The starting design was a 94-residue helical minibinder, modelled against an acid sugar phosphatase from Bacillaceae.

Target sequence: MSVMHRFGFFSIYLEVAVKDYKLFFFDLDGTLVNGNALFPLANEVIEYLRKHNKRVFFLTNHPSRPREELGERLKKMGLEVGVNELITPTLAIKRYFSDRPSGSSVYVVGSELIKEEIKKMGIHVLNHSRETAMGEVFVVLGMSPNLNYEHLQEGFFLLQKGARLILLNPDICCPTESGMYLDTGAIARVYTSAAPRNHIKPEVLGKPSIWMQQVLLDFAGVDRPRAVMVGDSITSDIAIGQAVGMDTILLLSGVSKEEDLMTIRQRPTHVYSTLNEFYQKIKELAYV

Starting design: MSRRLSSVSFLLRLAERNPEVNEEIRRLFERQFEEGYDDDEIERALRRLFRRVVRRYGREEYSRYTRREQRYIEDSNLNELKLAYRAYRRERRR

In silico complex, binder last:
């Protein structure tokens, strides 16, 4: 009662709303990570949340590294992460293929790290298009620096034979300090433009797909009413949070800009211009 | 256009400049809680409050926005009011 007289009633309850979260899911690229470096204050925000008894997870569409390899990369950048805090498309892969009653064969157009991870899941992996398949056949596409024509062509042979196309993420480009890099969604256009009409319908496993939604819900568990998804993309980060009934925080320092908010049906729960603005808001709660 | 849609919301700025706005919000939150408004009643009441507050305390500034911008501002501030009420309600239930 008396404390509220030092601050405006409306401001106080907006700040209380942010304090009530117990569980934070952060996007990486465009939110905490800028190419090969962290955004300013990224590590400080995460450490602050952990010190104040908040749990943190990292939900990313990163297509070329499983959790362990991504965790090592992030640690080299200076972000302290545990492997169990990382949510990547490989978790959606596992969920997608575990529902297949007759088994599956997969040809990976992507990194060797992803191929090895799929093998570890017990999924039959094809080394070339003429190999004998088990069950339904899939081409799993994820952007990788080692992508080459031979891998693309082998995938295309399988797609012509009726294999289904799976995208680890839908993104067209990935911004880096060196400029825009082609991403999985752009590479997928090679297949959809070359294919006979209406025969290739890609299915996406990364955000905001139903498969990643199910993974997100598993991680949130009973804490979903006190969880928040933090990201820079309306069509990825905000969309997945809204789809699972989770509060959302949009940062305008990445892909989505404030003018994009003029045309969306459901607004993010919170909007901040930068990670620094978000950080200042959560620190204000500590003083009150 | 976009420079006026800063991180500090229109209604929050009005409340900072005009303490009466905070009192109007407090009274409405208390009534909604005590009388048990459903979600539709809450939304209608909060929207009416926003429109009243803008007319009394922010008419000149608000009129400089386009109708599209005004719709965005109204919807954005309504969401903030709902969020603040949710926090208020949770605190009262404890």
């Amino acid at each position: 009662m008396s404390v509220m007289h030092r601050f405006g009633f409306f401001s106080i309850y907006l700040e209380v709303a942010v304090k009530d979260y117990k569980l934070f899911f952060f996007d990486l690229d465009g939110t905490l990570v800028n190419g090969n470096a962290l955004f300013p204050l990224a590590n400080e925000v995460i450490e602050y949340l952990r010190k104040h008894n908040k749990r943190v997870f990292f939900l990313t569409n990163h297509p070329s590294r499983p959790r362990e390899e991504l965790g090592e990369r992030l640690k080299k950048m200076g972000l302290e992460v545990g492997v169990n805090e990382l949510i990547t498309p490989t978790l959606a892969i596992k969920r997608y293929f575990s529902d297949r009653p007759s088994g599956s064969s997969v040809y990976v157009v992507g990194s060797e790290l992803i191929k090895e991870e799929i093998k570890k899941m017990g999924i039959h992996v094809l080394n070339h298009s003429r190999e004998t398949a088990m069950g339904e056949v899939f081409v799993v596409l994820g952007m990788s620096p080692n992508l080459n024509y031979e891998h693309l062509q082998e995938g295309f042979f399988l797609l012509q034979k009726g294999a289904r196309l799976i995208l680890l993420n839908p993104d067209i480009c990935c911004p880096t300090e060196s400029g825009m890099y082609l991403d999985t969604g752009a590479i997928a256009r090679v297949y959809t433009s070359a294919a006979p009409r209406n025969h290739i319908k890609p299915e996406v496993l990364g955000k905001p797909s139903i498969w990643m939604q199910q993974v997100l819900l598993d991680f949130a568990g009973v804490d979903r009413p006190r969880a928040v998804m933090v990201g820079d993309s309306i069509t990825s980060d905000i969309a997945i949070g809204q789809a699972v009934g989770m509060d959302t925080i949009l940062l305008l320092s990445g892909v989505s800009k404030e003018e994009d908010l003029m045309t969306i049906r459901q607004r993010p729960t919170h909007v901040y211009s930068t990670l620094n603005e978000f950080y200042q808001k959560i620190k204000e709660l500590a003083y009150v | 256009m976009s420079r006026r849609l800063s991180s500090v919301s229109f209604l929050l700025r009005l409340a900072e400049r005009n303490p009466e706005v905070n009192e109007e919000i407090r009274r409405l939150f208390e009534r909604q809680f005590e009388e048990g408004y459903d979600d539709d009643e809450i939304e209608r009441a909060l929207r009416r409050l926003f429109r009243r507050v803008v007319r009394r305390y922010g008419r000149e500034e608000y009129s400089r926005y386009t109708r599209r911008e005004q719709r965005y501002i109204e919807d954005s501030n309504l969401n903030e009011l709902k969020l603040a009420y949710r926090a208020y309600r949770r605190e009262r239930r404890r």

The binder sat around a target helix bearing the aromatic residues F9, F10 and Y13. Its first and second helices gathered around target F9 and F10, while its fourth ran from target M262 past L14 and A17 to R226. Binder N22 hydrogen-bonded to the target backbone, and binder R86 formed a salt bridge with target D247. All structures and outcomes here were computed by a predictive model, and none was measured at the bench. Every edit was to the binder.

The first variant combined F29L and Y88Q. F29, in the second helix, had rested on target F9, and Y88, in the fourth, on target F9 and Y13. Applied to the starting design, the pair was predicted to be highly detrimental to binding. No reliable bound arrangement emerged. Removing both rings probably left target F9 poorly covered, though neither edit could be blamed alone.

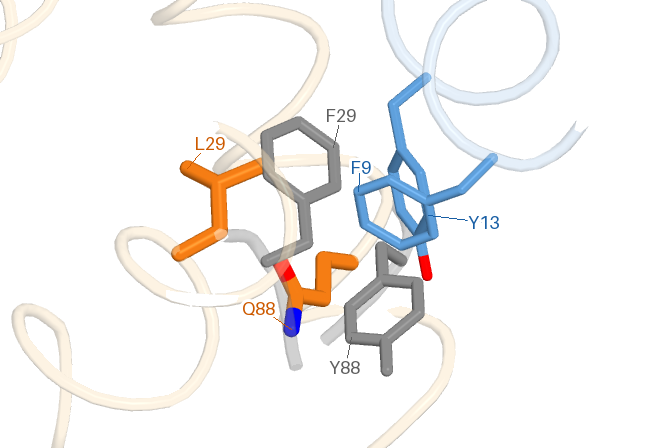
Y88Q and F29L beside target F9 and Y13, with old side chains in gray, new ones in orange and target residues in blue. Throughout, dashed lines are the polar contacts of just the one model drawn; only those that persist from model to model count as bonds in the text.

Next came F29Y and E80R. F29 had touched target F9, and E80, in the fourth helix, had lain against target F10 and L14. The predicted effect was much weaker binding than at the start. Y29 still met target F9, but R80 kept only target L14, and binder E91 lost its hydrogen bond to target Y13. A few new contacts formed elsewhere, but an added hydroxyl or a long cation may have suited this oily surface poorly.

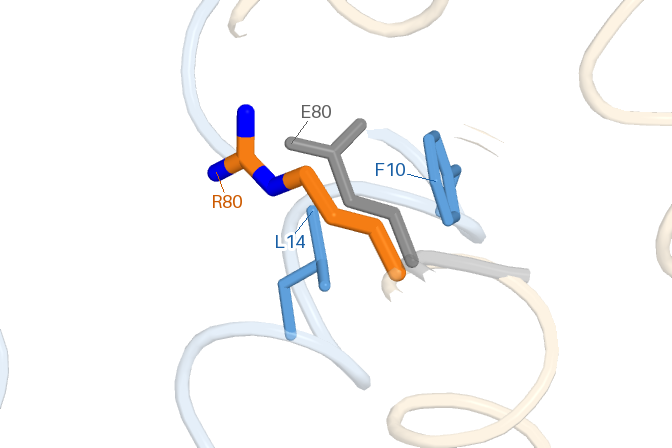
E80R with target F10 and L14.

S7V replaced a first-helix serine hydrogen-bonded to target E277, and Y88E replaced the ring lying on target F9 and Y13. Following these edits, the binder was expected to bind far less tightly than the starting design. The model could not place it with confidence. Putting a charge where a ring had met two aromatics was a plausible cause, although valine also gave up the serine's hydroxyl.

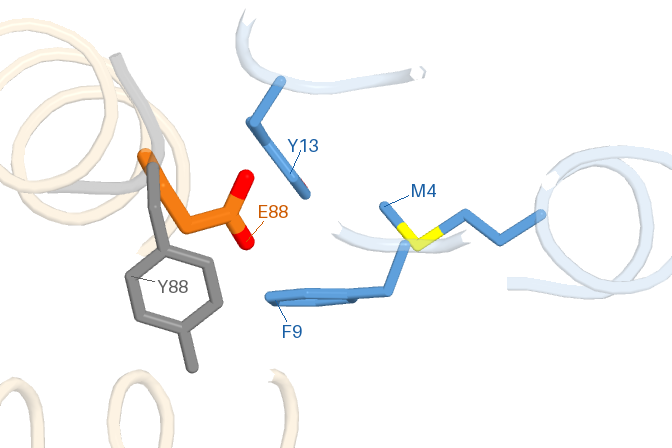
Y88E, laid onto the earlier design's pose, with target M4, F9 and Y13.

L5Q was paired with N22I. L5, in the opening loop, had leaned on target E258. N22, in the second helix, had fitted against target G8 and F9 and hydrogen-bonded to the backbone of target F9 and F10. The pair was predicted to be very damaging to binding, and the pose became uncertain. Isoleucine has no side-chain amide to satisfy backbone groups, which may have mattered alongside the loss of the leucine.

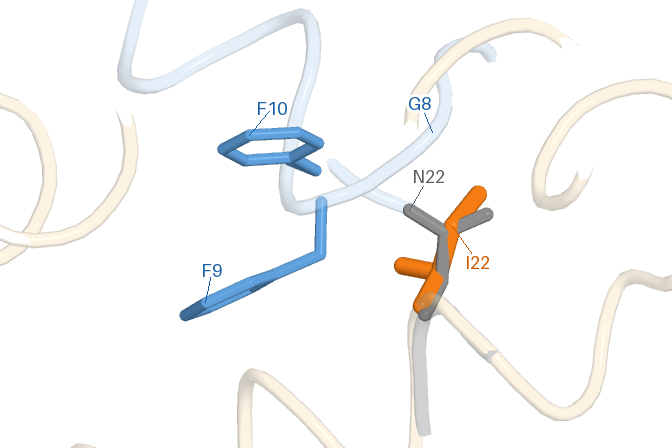
N22I, laid onto the earlier design's pose, with target G8, F9 and F10.

The next variant carried L46F and E80H. L46, in the third helix, had made no consistent target contact, while E80 had touched target F10 and L14. The predicted effect was stronger binding, and this became the best design so far, with both edits carried forward. F46 stayed off the interface, and H80 only grazed target F10, L14 and T269. Removing a charge beside hydrophobic residues may have helped, as might altered packing within the binder.

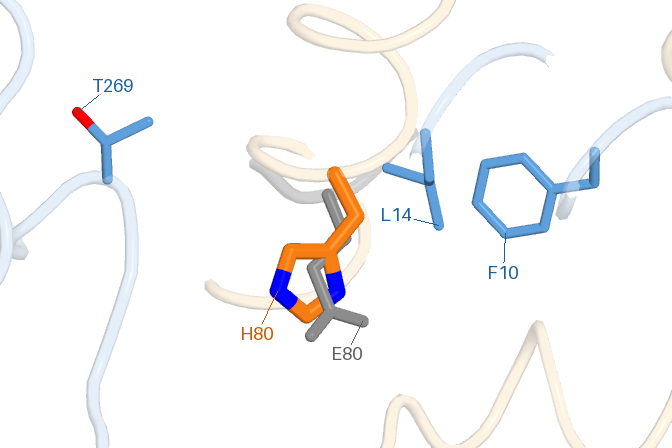
E80H with target F10, L14 and T269.

S6V and S7G changed neighbours in the first helix. In the best design so far, S6 had lain on target V271, and S7 had brushed target V271 and E277. With these edits, the binder was expected to bind more tightly, and both were kept in the new best design. Neither V6 nor G7 held a steady contact, so the contacts did not explain the gain. The start of the helix may have settled differently.

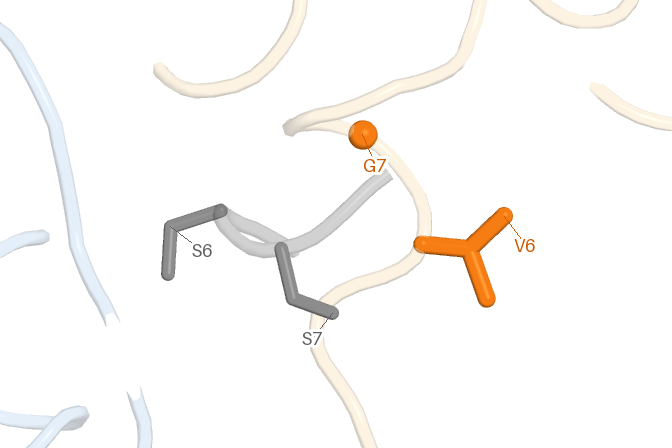
S6V and S7G, with the old binder laid onto the new pose and no target residue near enough to draw.

E16R changed a first-helix residue with no regular target partner, and A87G changed a fourth-helix alanine nestled against target V16 and A17. Applied to the best design so far, they were predicted to be detrimental to binding. R16 came near the like charge of target K281, G87 only skimmed target Y13, V16 and A17, and binder E91 lost its bond to target Y13. Repulsion and the missing methyl group were both plausible costs.

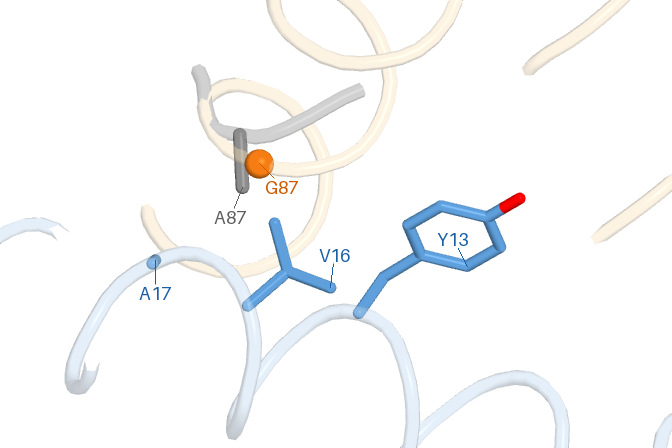
A87G with target Y13, V16 and A17.

A87G was then combined with Y88F, changing the residues that had covered target V16 and A17 and target F9 and Y13, respectively. The computed effect was weaker binding. F88 retained both aromatic partners, but G87 again made only faint contact, and the bond from binder E91 to target Y13 again vanished. Despite added packing nearby, the repeat suggested that alanine filled this spot, or steadied the helix, better than flexible glycine.

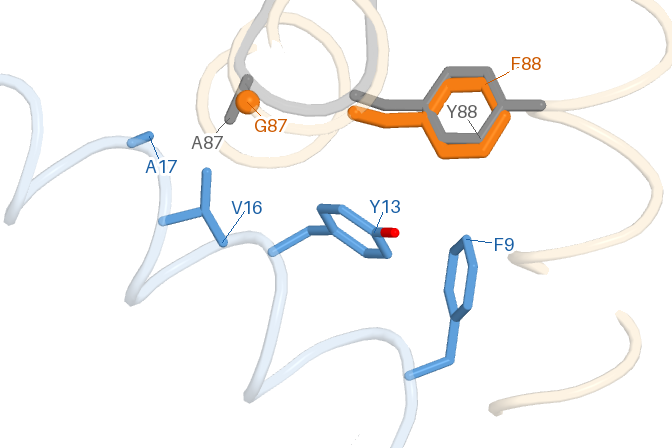
A87G and Y88F with target F9, Y13, V16 and A17.

R67P and Y88F both fell in the fourth helix, where R67 had no lasting target contact and Y88 lay on target F9 and Y13. The variant was expected to bind about as tightly as the best design so far, which stayed in place. P67 remained off the target and F88 kept the tyrosine's contacts, suggesting that the ring mattered more than its hydroxyl.

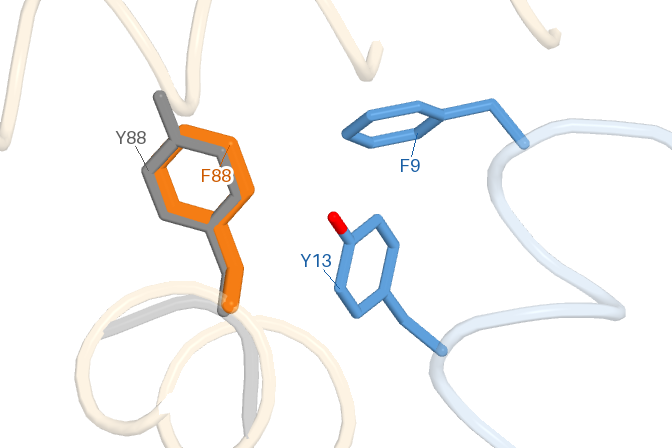
Y88F with target F9 and Y13.

Y62F, in the third helix, accompanied Y88F in the next variant. Y62 had not steadily touched the target, whereas Y88 had met target F9 and Y13. The pair was predicted to be detrimental to binding. F88 held both contacts and F62 made none. Binder V6 reached target E258, while binder L12 slipped off target L14. Since Y88F had just been tolerated, an indirect effect of Y62F seemed possible, but the contacts gave no clear cause.

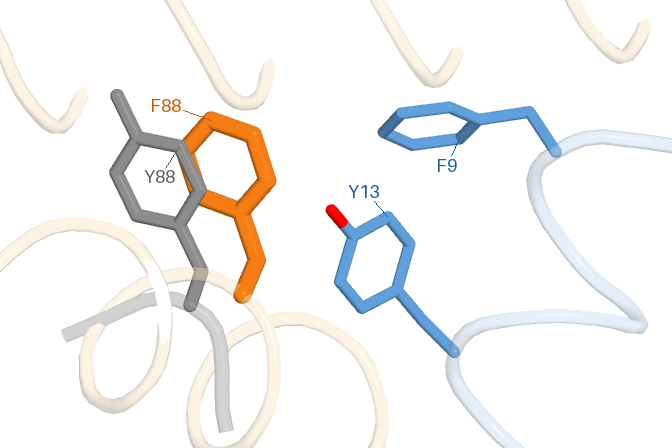
Y88F beside target F9 and Y13.

R71E reversed a fourth-helix charge that had no steady target partner, while Y88F again altered the ring on target F9 and Y13. Binding was predicted to be neither stronger nor weaker, and the edits were not kept. E71 stayed clear of the target, F88 packed as before, and binder D75 gained packing against target R267. The aromatic cluster was apparently preserved.

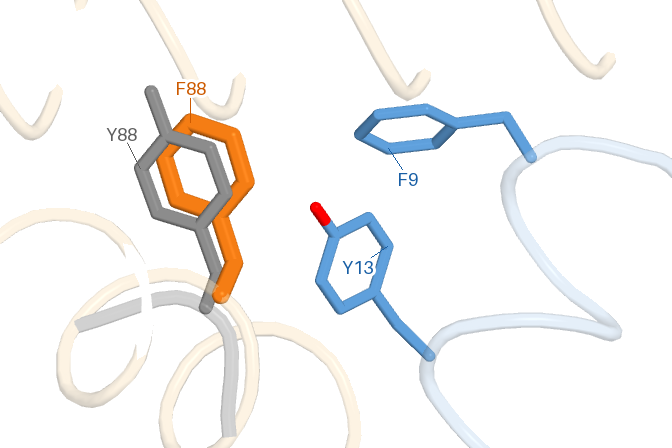
Y88F alongside target F9 and Y13.

R64E and R71E reversed charges in the third and fourth helices, where neither arginine had consistently reached the target. Following these edits, the binder was expected to bind about as tightly as the best design so far, which was retained. Neither glutamate found a target partner, though binder D75 again packed against target R267. Charge at these positions seemed to matter little.

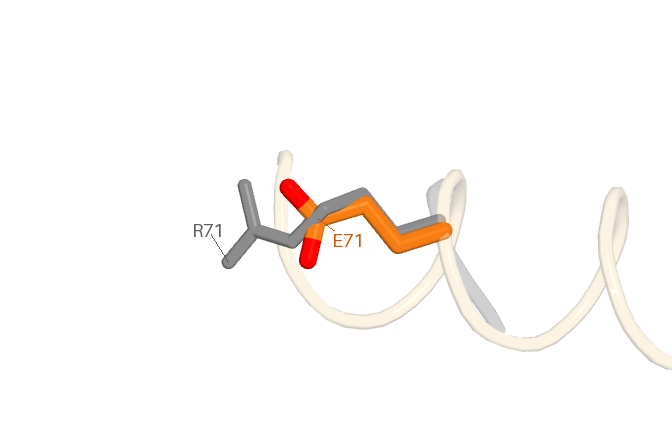
R71E, with no target residue near enough to draw.

L5F came with E69D. L5 had packed on target E258 and shared a backbone hydrogen bond with it, while E69, in the fourth helix, had grazed target M262. The pair was predicted to be strongly detrimental to binding. F5 spread across target L252, E258 and V271 without that bond, D69 settled on target M262, and binder L12 lost target L14. The larger ring may have displaced the loop, so broader contact need not have meant a better fit.

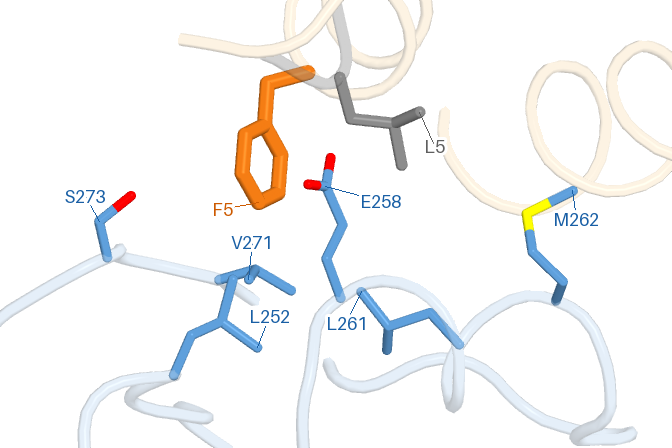
L5F with target L252, E258, L261, M262, V271 and S273.

N79R and E91R placed arginines in the fourth helix. N79 had lightly touched target R267 and P268, and E91 had packed on and hydrogen-bonded to target Y13. The modelled effect was much weaker binding. R79 lay on target T269, and R91 exchanged target Y13 for a salt bridge with target D20. That bridge may have been a poor trade, and extra positive charge near target R267 could also have hurt.

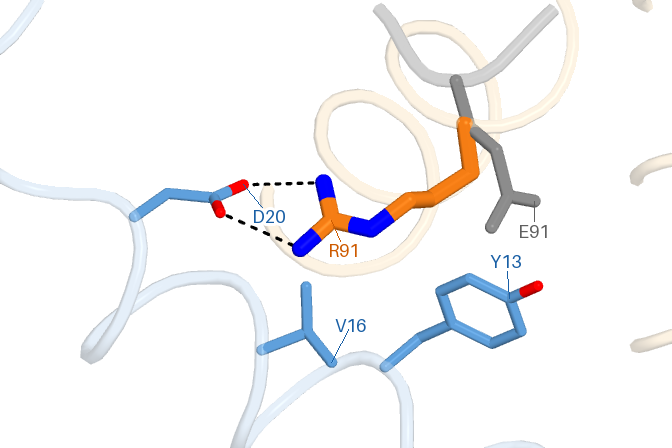
E91R with target Y13, V16 and D20.

L5D and L83F replaced the loop leucine on target E258 and the fourth-helix leucine on target A17 and T269. With these edits, the binder was expected to bind far less tightly. No dependable pose was found. Aspartate might have been repelled by target E258, and phenylalanine might have been too bulky for the leucine's niche.

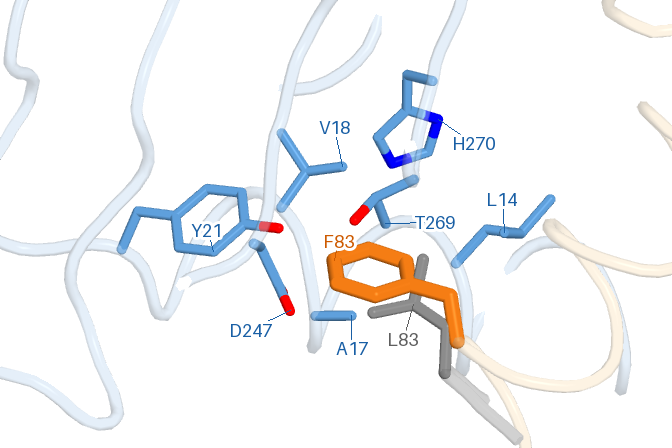
L83F among target L14, A17, V18, Y21, D247, T269 and H270.

L11Y altered a first-helix residue resting on target F10, and R94Y altered the terminal arginine near the like charge of target R226. Together they were predicted to be highly detrimental to binding. Y11 still met target F10, Y94 had no steady contact, and binder H80 and L83 gained packing. The contacts left the loss unexplained, although a bigger, more polar residue beside target F10 may have fitted badly.

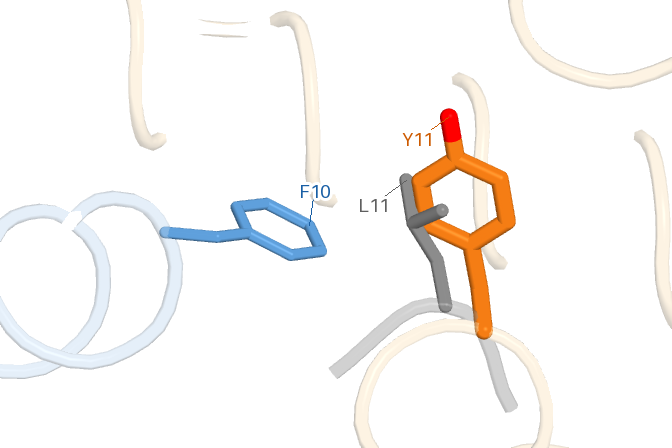
L11Y with target F10.

L83M and R90K were conservative fourth-helix edits. L83 had sat on target A17 and T269, and R90 had hydrogen-bonded to the backbone of target P225, close to target R226. The predicted effect was much weaker binding. The model gave no trustworthy pose. Leucine's branched shape or arginine's hydrogen-bonding geometry may have been needed, but their contributions could not be separated.

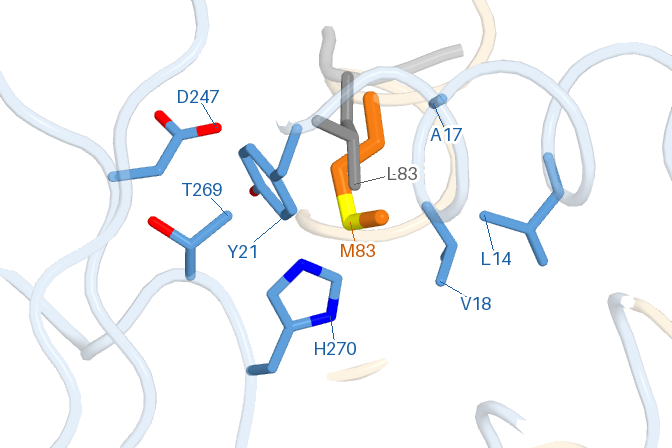
L83M among target L14, A17, V18, Y21, D247, T269 and H270.

The overall best design carried S6V, S7G, L46F and E80H. It had a confidently modelled interface, including a salt bridge from binder D75 to target R267, and was predicted to bind far better than the start.

Final design: MSRRLVGVSFLLRLAERNPEVNEEIRRLFERQFEEGYDDDEIERAFRRLFRRVVRRYGREEYSRYTRREQRYIEDSNLNHLKLAYRAYRRERRR

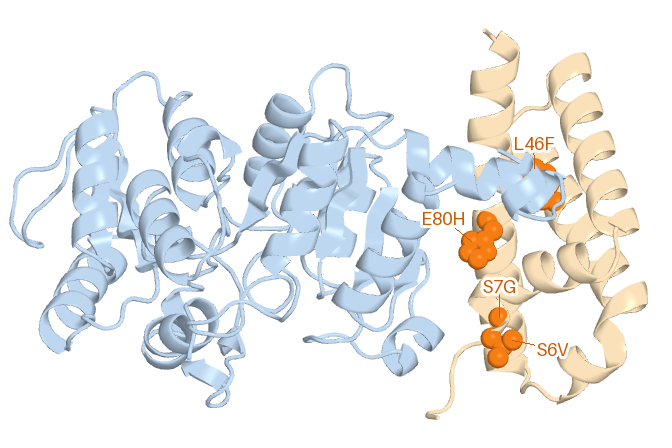
The whole final complex, with the target in pale blue, the binder in pale orange and side chains that differ from the start as orange spheres.

Because edits came in pairs, lessons about single positions remained inferences. The predictions favored a hydrophobic enclosure for target F9, F10 and Y13, supplied by binder L11, L12, I25, F29, L81, A84 and an aromatic ring at 88, preferably the original tyrosine. They favored keeping leucine at binder positions 5 and 83, alanine at 87, and Y72 against target L261, M262 and R267. Histidine at 80 and valine and glycine at 6 and 7 belonged to the favored pairs, despite making little contact.

Around that core, the predictions favored retaining the binder's hydrogen bonds from N22 and R90 to the target backbone and from E91 to target Y13, along with the salt bridges of binder D75 and R86. They argued against glutamine or glutamate at 88, glycine at 87, arginine at 80 or 91, and larger rings in place of the interface leucines, even when a substitution brought new contacts.